The binder covers a largely hydrophobic patch on a DUF3015 domain-containing protein from Gammaproteobacteria. Two helices and a loop form this surface, with a methionine toward one end and two phenylalanines toward the other.

Target sequence: MTTGTNGCSANGTLTYGGQSLIGAVMGEFSQDVAMGEGEALNAVAVSLGVAQEDRAHFAKTLHNNFDALFPSAEVTAQEVHESVVAVMKSDARLQQYVS

The starting design, a 70-residue minibinder: SPKSILYKKNILKNIVADYADDDEKLDKAEEEAKELLEEAKKEGNPELIEIIEREVPALIEEVKEKKAAS

This is the structural model for those sequences.
């Protein structure tokens, strides 16, 4: 009997572009999320495939979840990316972009 | 959480320091600082509230001074 104790590791996360971009612009991204607007925030939405009609909602949704995305100044780009995905999965309009 | 609120406070301080000539960003940072004060009161940690009640009004005053200078 073989057992797959290491479950499936489907990387259902965003493309590496999404995580790479957040890492490259982390300072600007955190500022933009805190403000609810900005070029880095919009660039991340584009990289995740968020349609233009949903970008304002994306910005507001992330803004309203600042504490989940940035629980401390020690957060890593990978952790931020995972939290962005989690926030999108919990939102009725944004979940289409992340599953 | 207290750490997240302090992080946002520092972000807003940096925006006000770095964008002194951008009245639109300064106005938005002031709005966000006022909301942060309400978040701190809702969070309820007394030490956090003391810090935020001191620093947010100081930040708002800095915004006013920078807009008057530009």
């Amino acid at each position: 009997m073989t057992t797959g104790t290491n479950g499936c590791s489907a990387n259902g996360t965003l493309t590496y572009g999404g995580q790479s971009l957040i890492g490259a612009v982390m300072g600007e991204f955190s500022q933009d999320v805190a403000m609810g607007e900005g070029e880095a925030l919009n660039a991340v939405a584009v990289s995740l495939g968020v349609a233009q009609e949903d970008r304002a909602h994306f910005a507001k949704t992330l803004h309203n979840n600042f504490d989940a995305l940035f629980p401390s100044a020690e957060v890593t780009a990978q952790e931020v990316h995972e939290s962005v995905v989690a926030v999108m999965k919990s939102d009725a309009r944004l979940q289409q972009y992340v599953s | 959480s207290p750490k997240s609120i302090l992080y946002k406070k520092n972000i807003l301080k940096n925006i006000v320091a770095d964008y002194a000539d951008d009245d639109e960003k300064l106005d938005k940072a002031e709005e966000e600082a006022k909301e942060l004060l309400e978040e701190a009161k809702k969070e309820g940690n007394p030490e956090l509230i003391e810090i935020i009640e001191r620093e947010v009004p100081a930040l708002i005053e800095e915004v006013k001074e920078k807009k008057a200078a530009s």

All structures and binding changes here were computed, and none was confirmed by measurement.

The binder's first helix laid S4, Y7, K8, I11 and I15 along the patch, with S4 hydrogen-bonding to the backbone of the target's F70 and P71. From the second helix, K28, A29 and E32 gathered around the target's M35.

Round 1 tried S1T, K8F and E32G, and predicted affinity declined sharply. The variant had no reliable placement on the target. E32 had hydrogen-bonded to the target's H63, which a glycine side chain cannot do, and K8 had rested on the target's F66. Either change could have mattered.

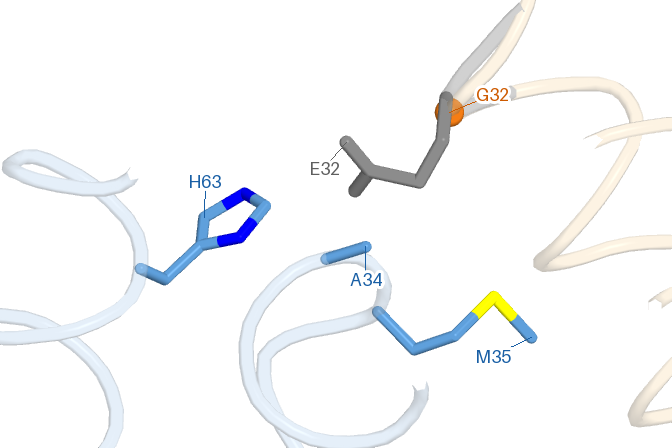
E32G laid onto the earlier pose near the target's A34, M35 and H63, with the old side chain gray, the new one orange and target residues blue. The close-ups each come from a single predicted structure, whose polar contacts are dashed; some don't hold up in repeat predictions, and the text doesn't count them.

Round 2 brought K3Y, Y7L and A29F, which the model suggested would badly hinder recognition. Y3 spread along the target's loop, but L7 lost the tyrosine's contacts with S72 and A73 there. The binder's S4 also lost both hydrogen bonds, a possible cost of disturbing its neighbors.

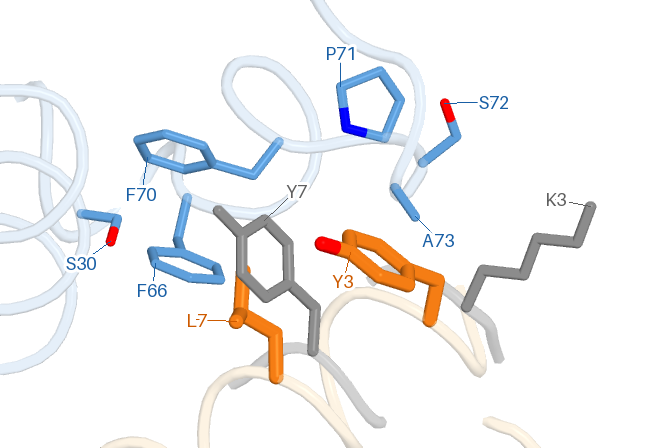
Y7L and K3Y beside the target's F66, F70, P71, S72 and A73.

In round 3, the Y7I and I11Y variant was predicted to perform far worse than the best design so far. No dependable pose emerged. I11 had nestled among the target's S30, Q31, A34 and F66, where tyrosine may be too bulky, and position 7 lost its ring at the same time.

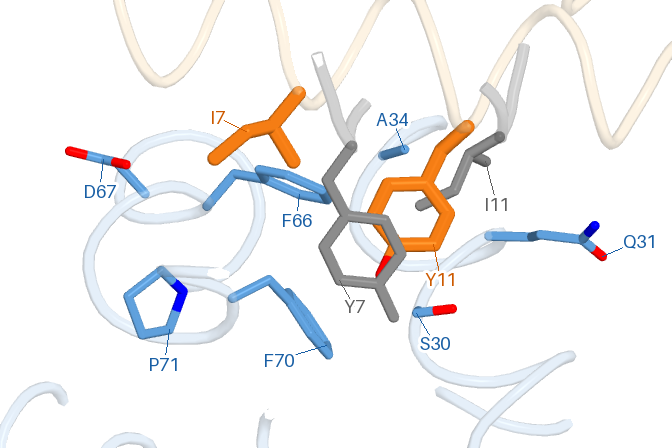
Y7I and I11Y with the target's S30, Q31, A34, F66 and F70.

Round 4 paired Y7L with K25F and, per the model, probably lowered affinity a great deal. Leucine reached the target's F66, F70 and A73 but missed S72, while F25 only grazed the surface. Leucine may be a poor substitute for a broad, flat ring here.

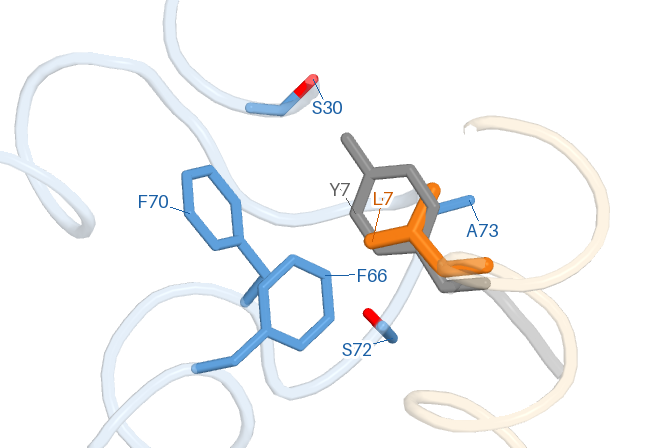
Y7L among the target's S30, F66, F70, S72 and A73.

With K8E, L12I and I15A in round 5, the binder was expected to bind far less avidly. The model could not place it with confidence. I15 had covered the target's Q31 and M35, and alanine offers much less hydrophobic surface, though the charge reversal at position 8 may also have contributed.

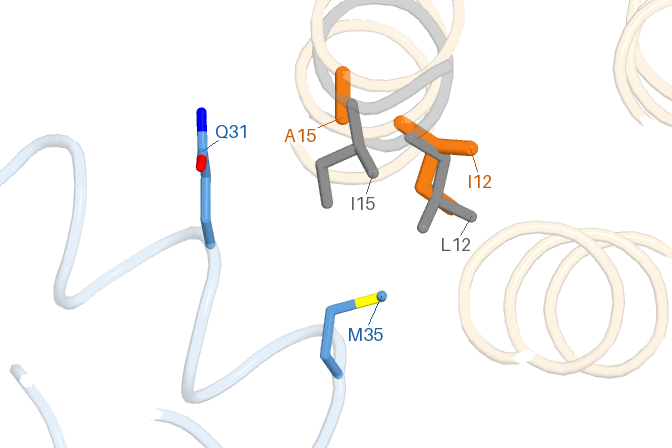
I15A and L12I laid onto the earlier pose by the target's Q31 and M35.

For round 6's S1A, Y19R and K25E, computed affinity fell steeply. The binding pose became uncertain. All three original residues had merely brushed the target, so their contacts do not explain the drop.

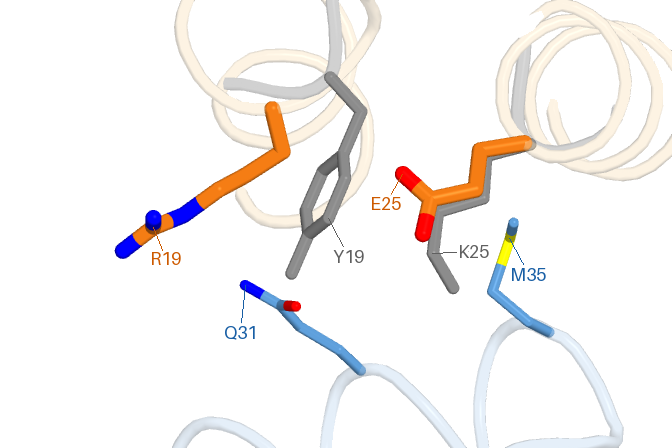
Y19R and K25E laid onto the earlier pose near the target's Q31 and M35.

Round 7 tried Y19N and S70N, and the model suggested that they enhanced recognition. Y19 had skimmed the target's Q31, while neither asparagine made a lasting contact. The binder's I11 and E32 even lost packing against the target's A34 and M35, respectively, so the contacts leave the gain unexplained. Both edits were carried forward in the new best design so far.

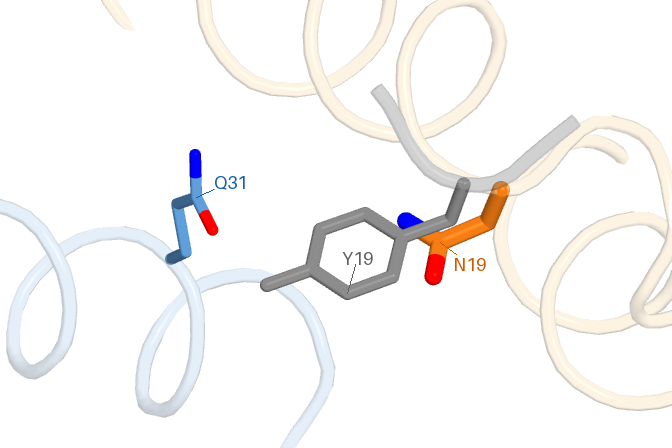
Y19N near the target's Q31.

In round 8, K8E, N14G and A29I were predicted to perform far worse than that design. No trustworthy pose was found. Lysine's long carbon chain had lain on the target's F66, and glutamate is shorter and oppositely charged. Glycine could also have loosened the binder's first helix.

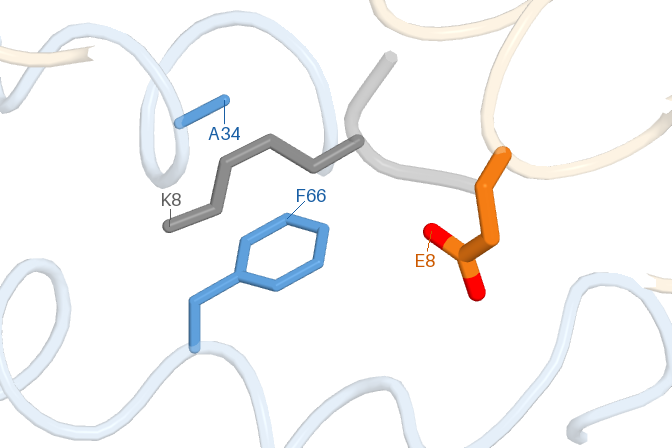
K8E laid onto the earlier pose beside the target's A34 and F66.

Round 9 combined S4Y and I15T, which the model indicated would probably cut affinity severely. Y4 gained contact with the target's F66 but lost the hydrogen bond to the backbone of its F70. T15 kept the target's M35 and let go of Q31. New contacts elsewhere, including a hydrogen bond from the binder's D18 to the target's Q31, apparently did not compensate.

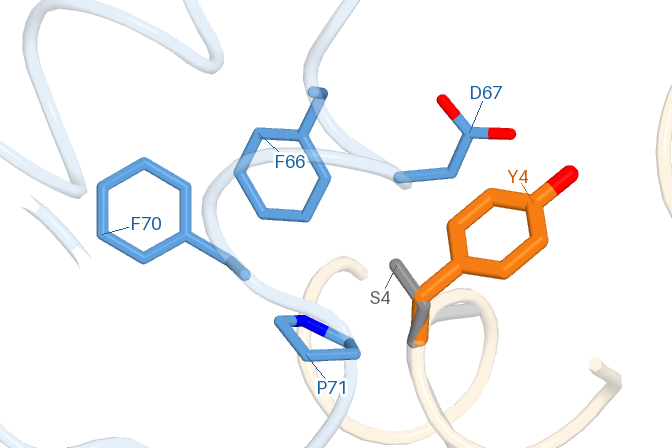
S4Y beside the target's F66, D67, F70 and P71.

Round 10's binder, with S4V and K28M, was expected to bind much less avidly. Its placement was unresolved. Valine lacks serine's hydroxyl and adds branching close to the target's backbone, a plausible problem, although K28M also altered a contact with the target's M35.

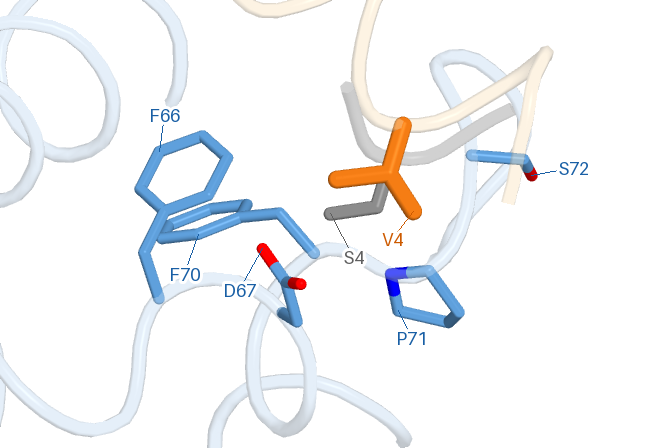
S4V with the target's F66, D67, F70, P71 and S72.

For I11T, N14Y and K25F in round 11, predicted affinity dropped heavily. The model settled on no clear pose. Of the replaced residues, only I11 had packed firmly, against the target's S30, Q31 and F66, and the smaller, more polar threonine may fill that space poorly.

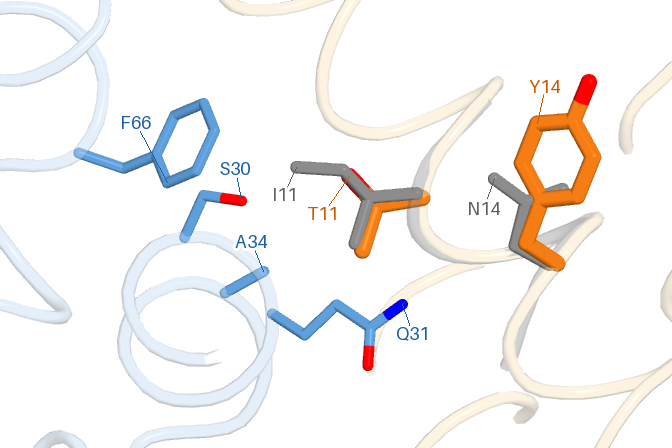
I11T and N14Y laid onto the earlier pose near the target's S30, Q31, A34 and F66.

Round 12 introduced K3D, Y7F and I52M, and the model suggested improved recognition. F7 kept the tyrosine's contacts with the target's F70, S72 and A73 and added F66, while the binder's K8 gained the target's A34. Dropping the hydroxyl may have let the ring sit better against the two phenylalanines. D3 still touched the target's S72, and M52 stayed off the interface. No edit was tested alone, and all three went into the new best design so far.

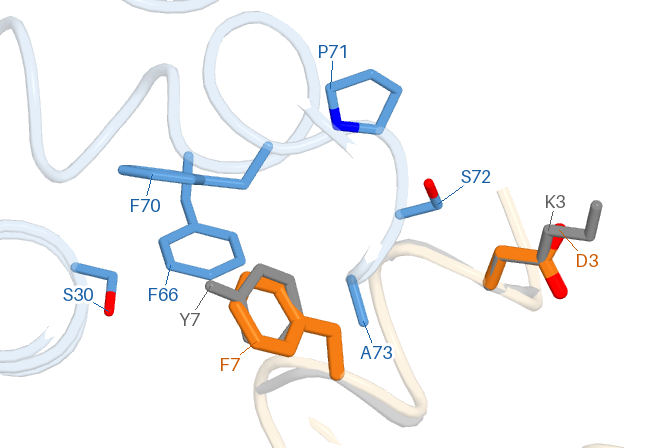
Y7F and K3D with the target's F66, F70, P71, S72 and A73.

In round 13, the D3N, F7L and K28M variant performed far worse than this design in the predictions. N3 kept its contact and M28 added the target's E37, but L7 lost the target's F70 and S72. That again pointed to the value of the ring.

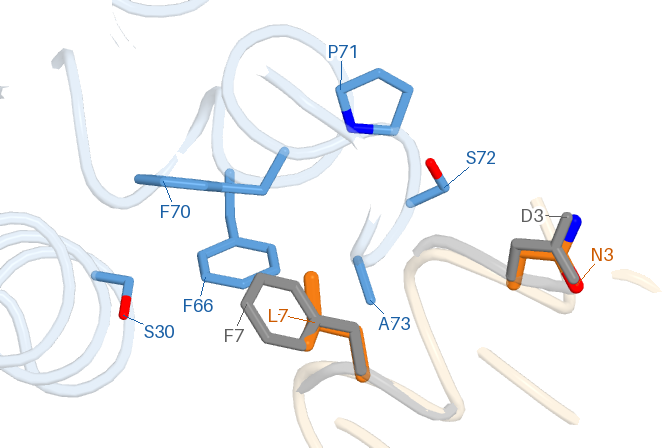
F7L and D3N with the target's F66, F70, S72 and A73.

Round 14 tried F7W and K28L, which, per the model, probably lowered affinity substantially. Tryptophan kept the target's F70, S72 and A73 but lost F66, and L28 touched the target's M35 and E37. The larger ring may fit less well, or removing a lysine near an acidic residue may have hurt.

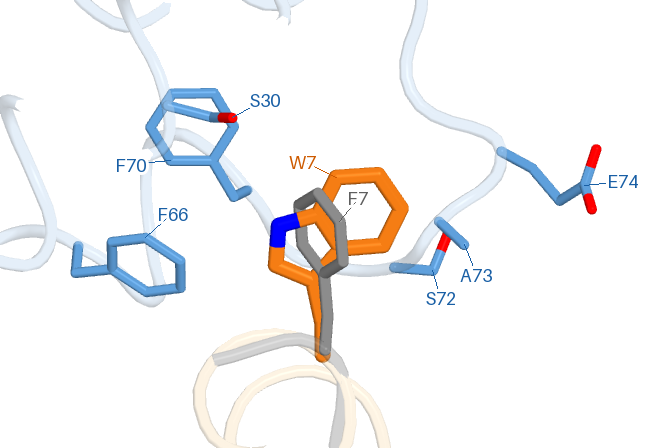
F7W among the target's F66, F70, S72, A73 and E74.

With D3Y and K28N in round 15, the binder was predicted to bind far less avidly. It found no convincing position. The old residues had touched the target's S72 and M35, respectively. Tyrosine may crowd the loop, and asparagine has less nonpolar chain to offer methionine than lysine does.

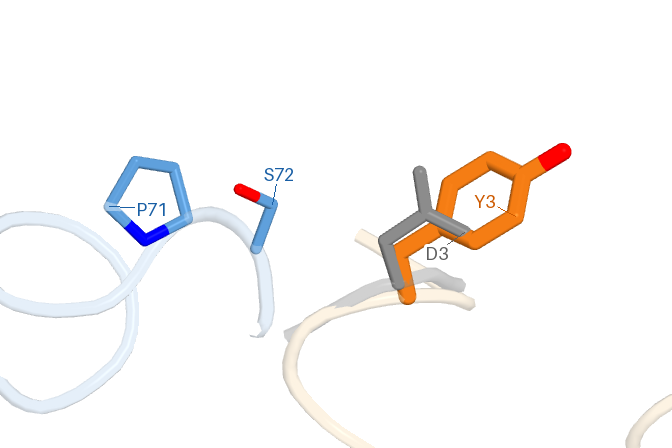
D3Y beside the target's P71 and S72.

For round 16's I15V, A29V and K66A, modelled affinity held about steady. V15 still touched the target's Q31 and M35, V29 still met that methionine, and the binder's position 66 remained off the interface. These mild hydrophobic swaps seemed to preserve the packing, but they were not carried forward.

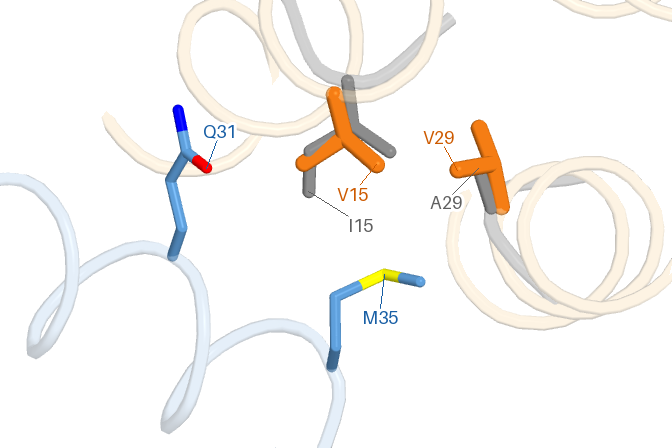
I15V and A29V against the target's Q31 and M35.

Round 17 brought S1F and I15R, which the model suggested would greatly hinder recognition. No pose could be trusted. S1 had been marginal, so the likelier cause was putting a long, charged arginine where isoleucine had packed against the target's Q31 and M35.

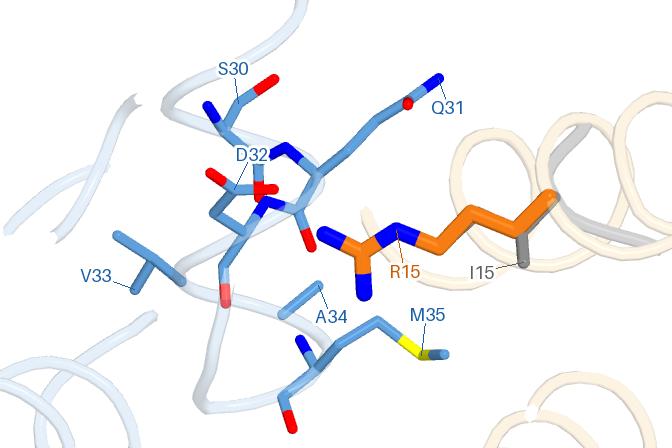
I15R laid onto the earlier pose near the target's Q31, A34 and M35.

In round 18, S4M, K8Y and I11L were predicted to perform far worse than the best design so far. The model gave no secure placement. The edits removed the hydroxyl at position 4 and reshaped both neighboring contacts with the target's F66, so their effects could not be separated.

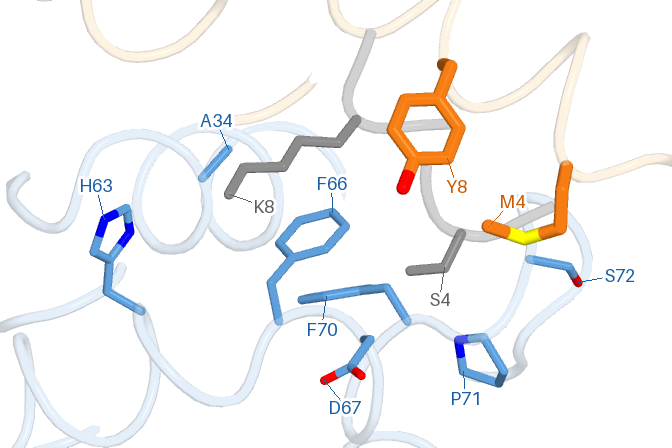
S4M and K8Y with the target's A34, F66, D67, F70 and P71.

The best design overall came from round 12 and carried K3D, Y7F, Y19N, I52M and S70N. It was predicted to bind far better than the start, with a confidently modelled interface.

Its sequence: SPDSILFKKNILKNIVADNADDDEKLDKAEEEAKELLEEAKKEGNPELIEIMEREVPALIEEVKEKKAAN

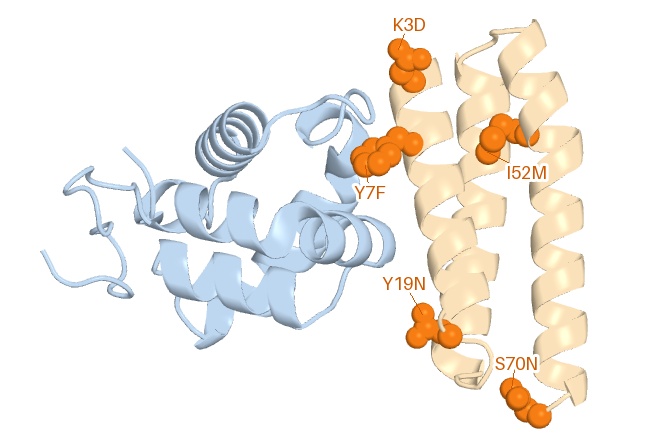
The final complex, with the target pale blue, the binder pale orange and side chains that differ from the start as orange spheres.

Since edits always came in groups, the lessons for individual positions are inferences. The predictions favor a first helix with serine at 4, hydrogen-bonding to the target's loop backbone, and phenylalanine at 7, spanning the target's F66, F70, S72 and A73. They favor lysine at 8 and isoleucine at 11 against the target's F66, and isoleucine or valine at 15 over its Q31 and M35. On the second helix, they favor keeping K28 and a small hydrophobic residue at 29 beside the target's M35, with E32 bonding to its H63. The binder's E39 ended up near the target's like-charged D67, a possible liability that went untested.

The predictions argue against bulkier residues at 4, tyrosine at 3, aliphatic residues or tryptophan at 7, replacing K8, I11 or K28, and alanine or polar residues at 15. In the models, this surface favored compact packing with its hydrogen bonds intact, and extra contacts alone did not make a better design.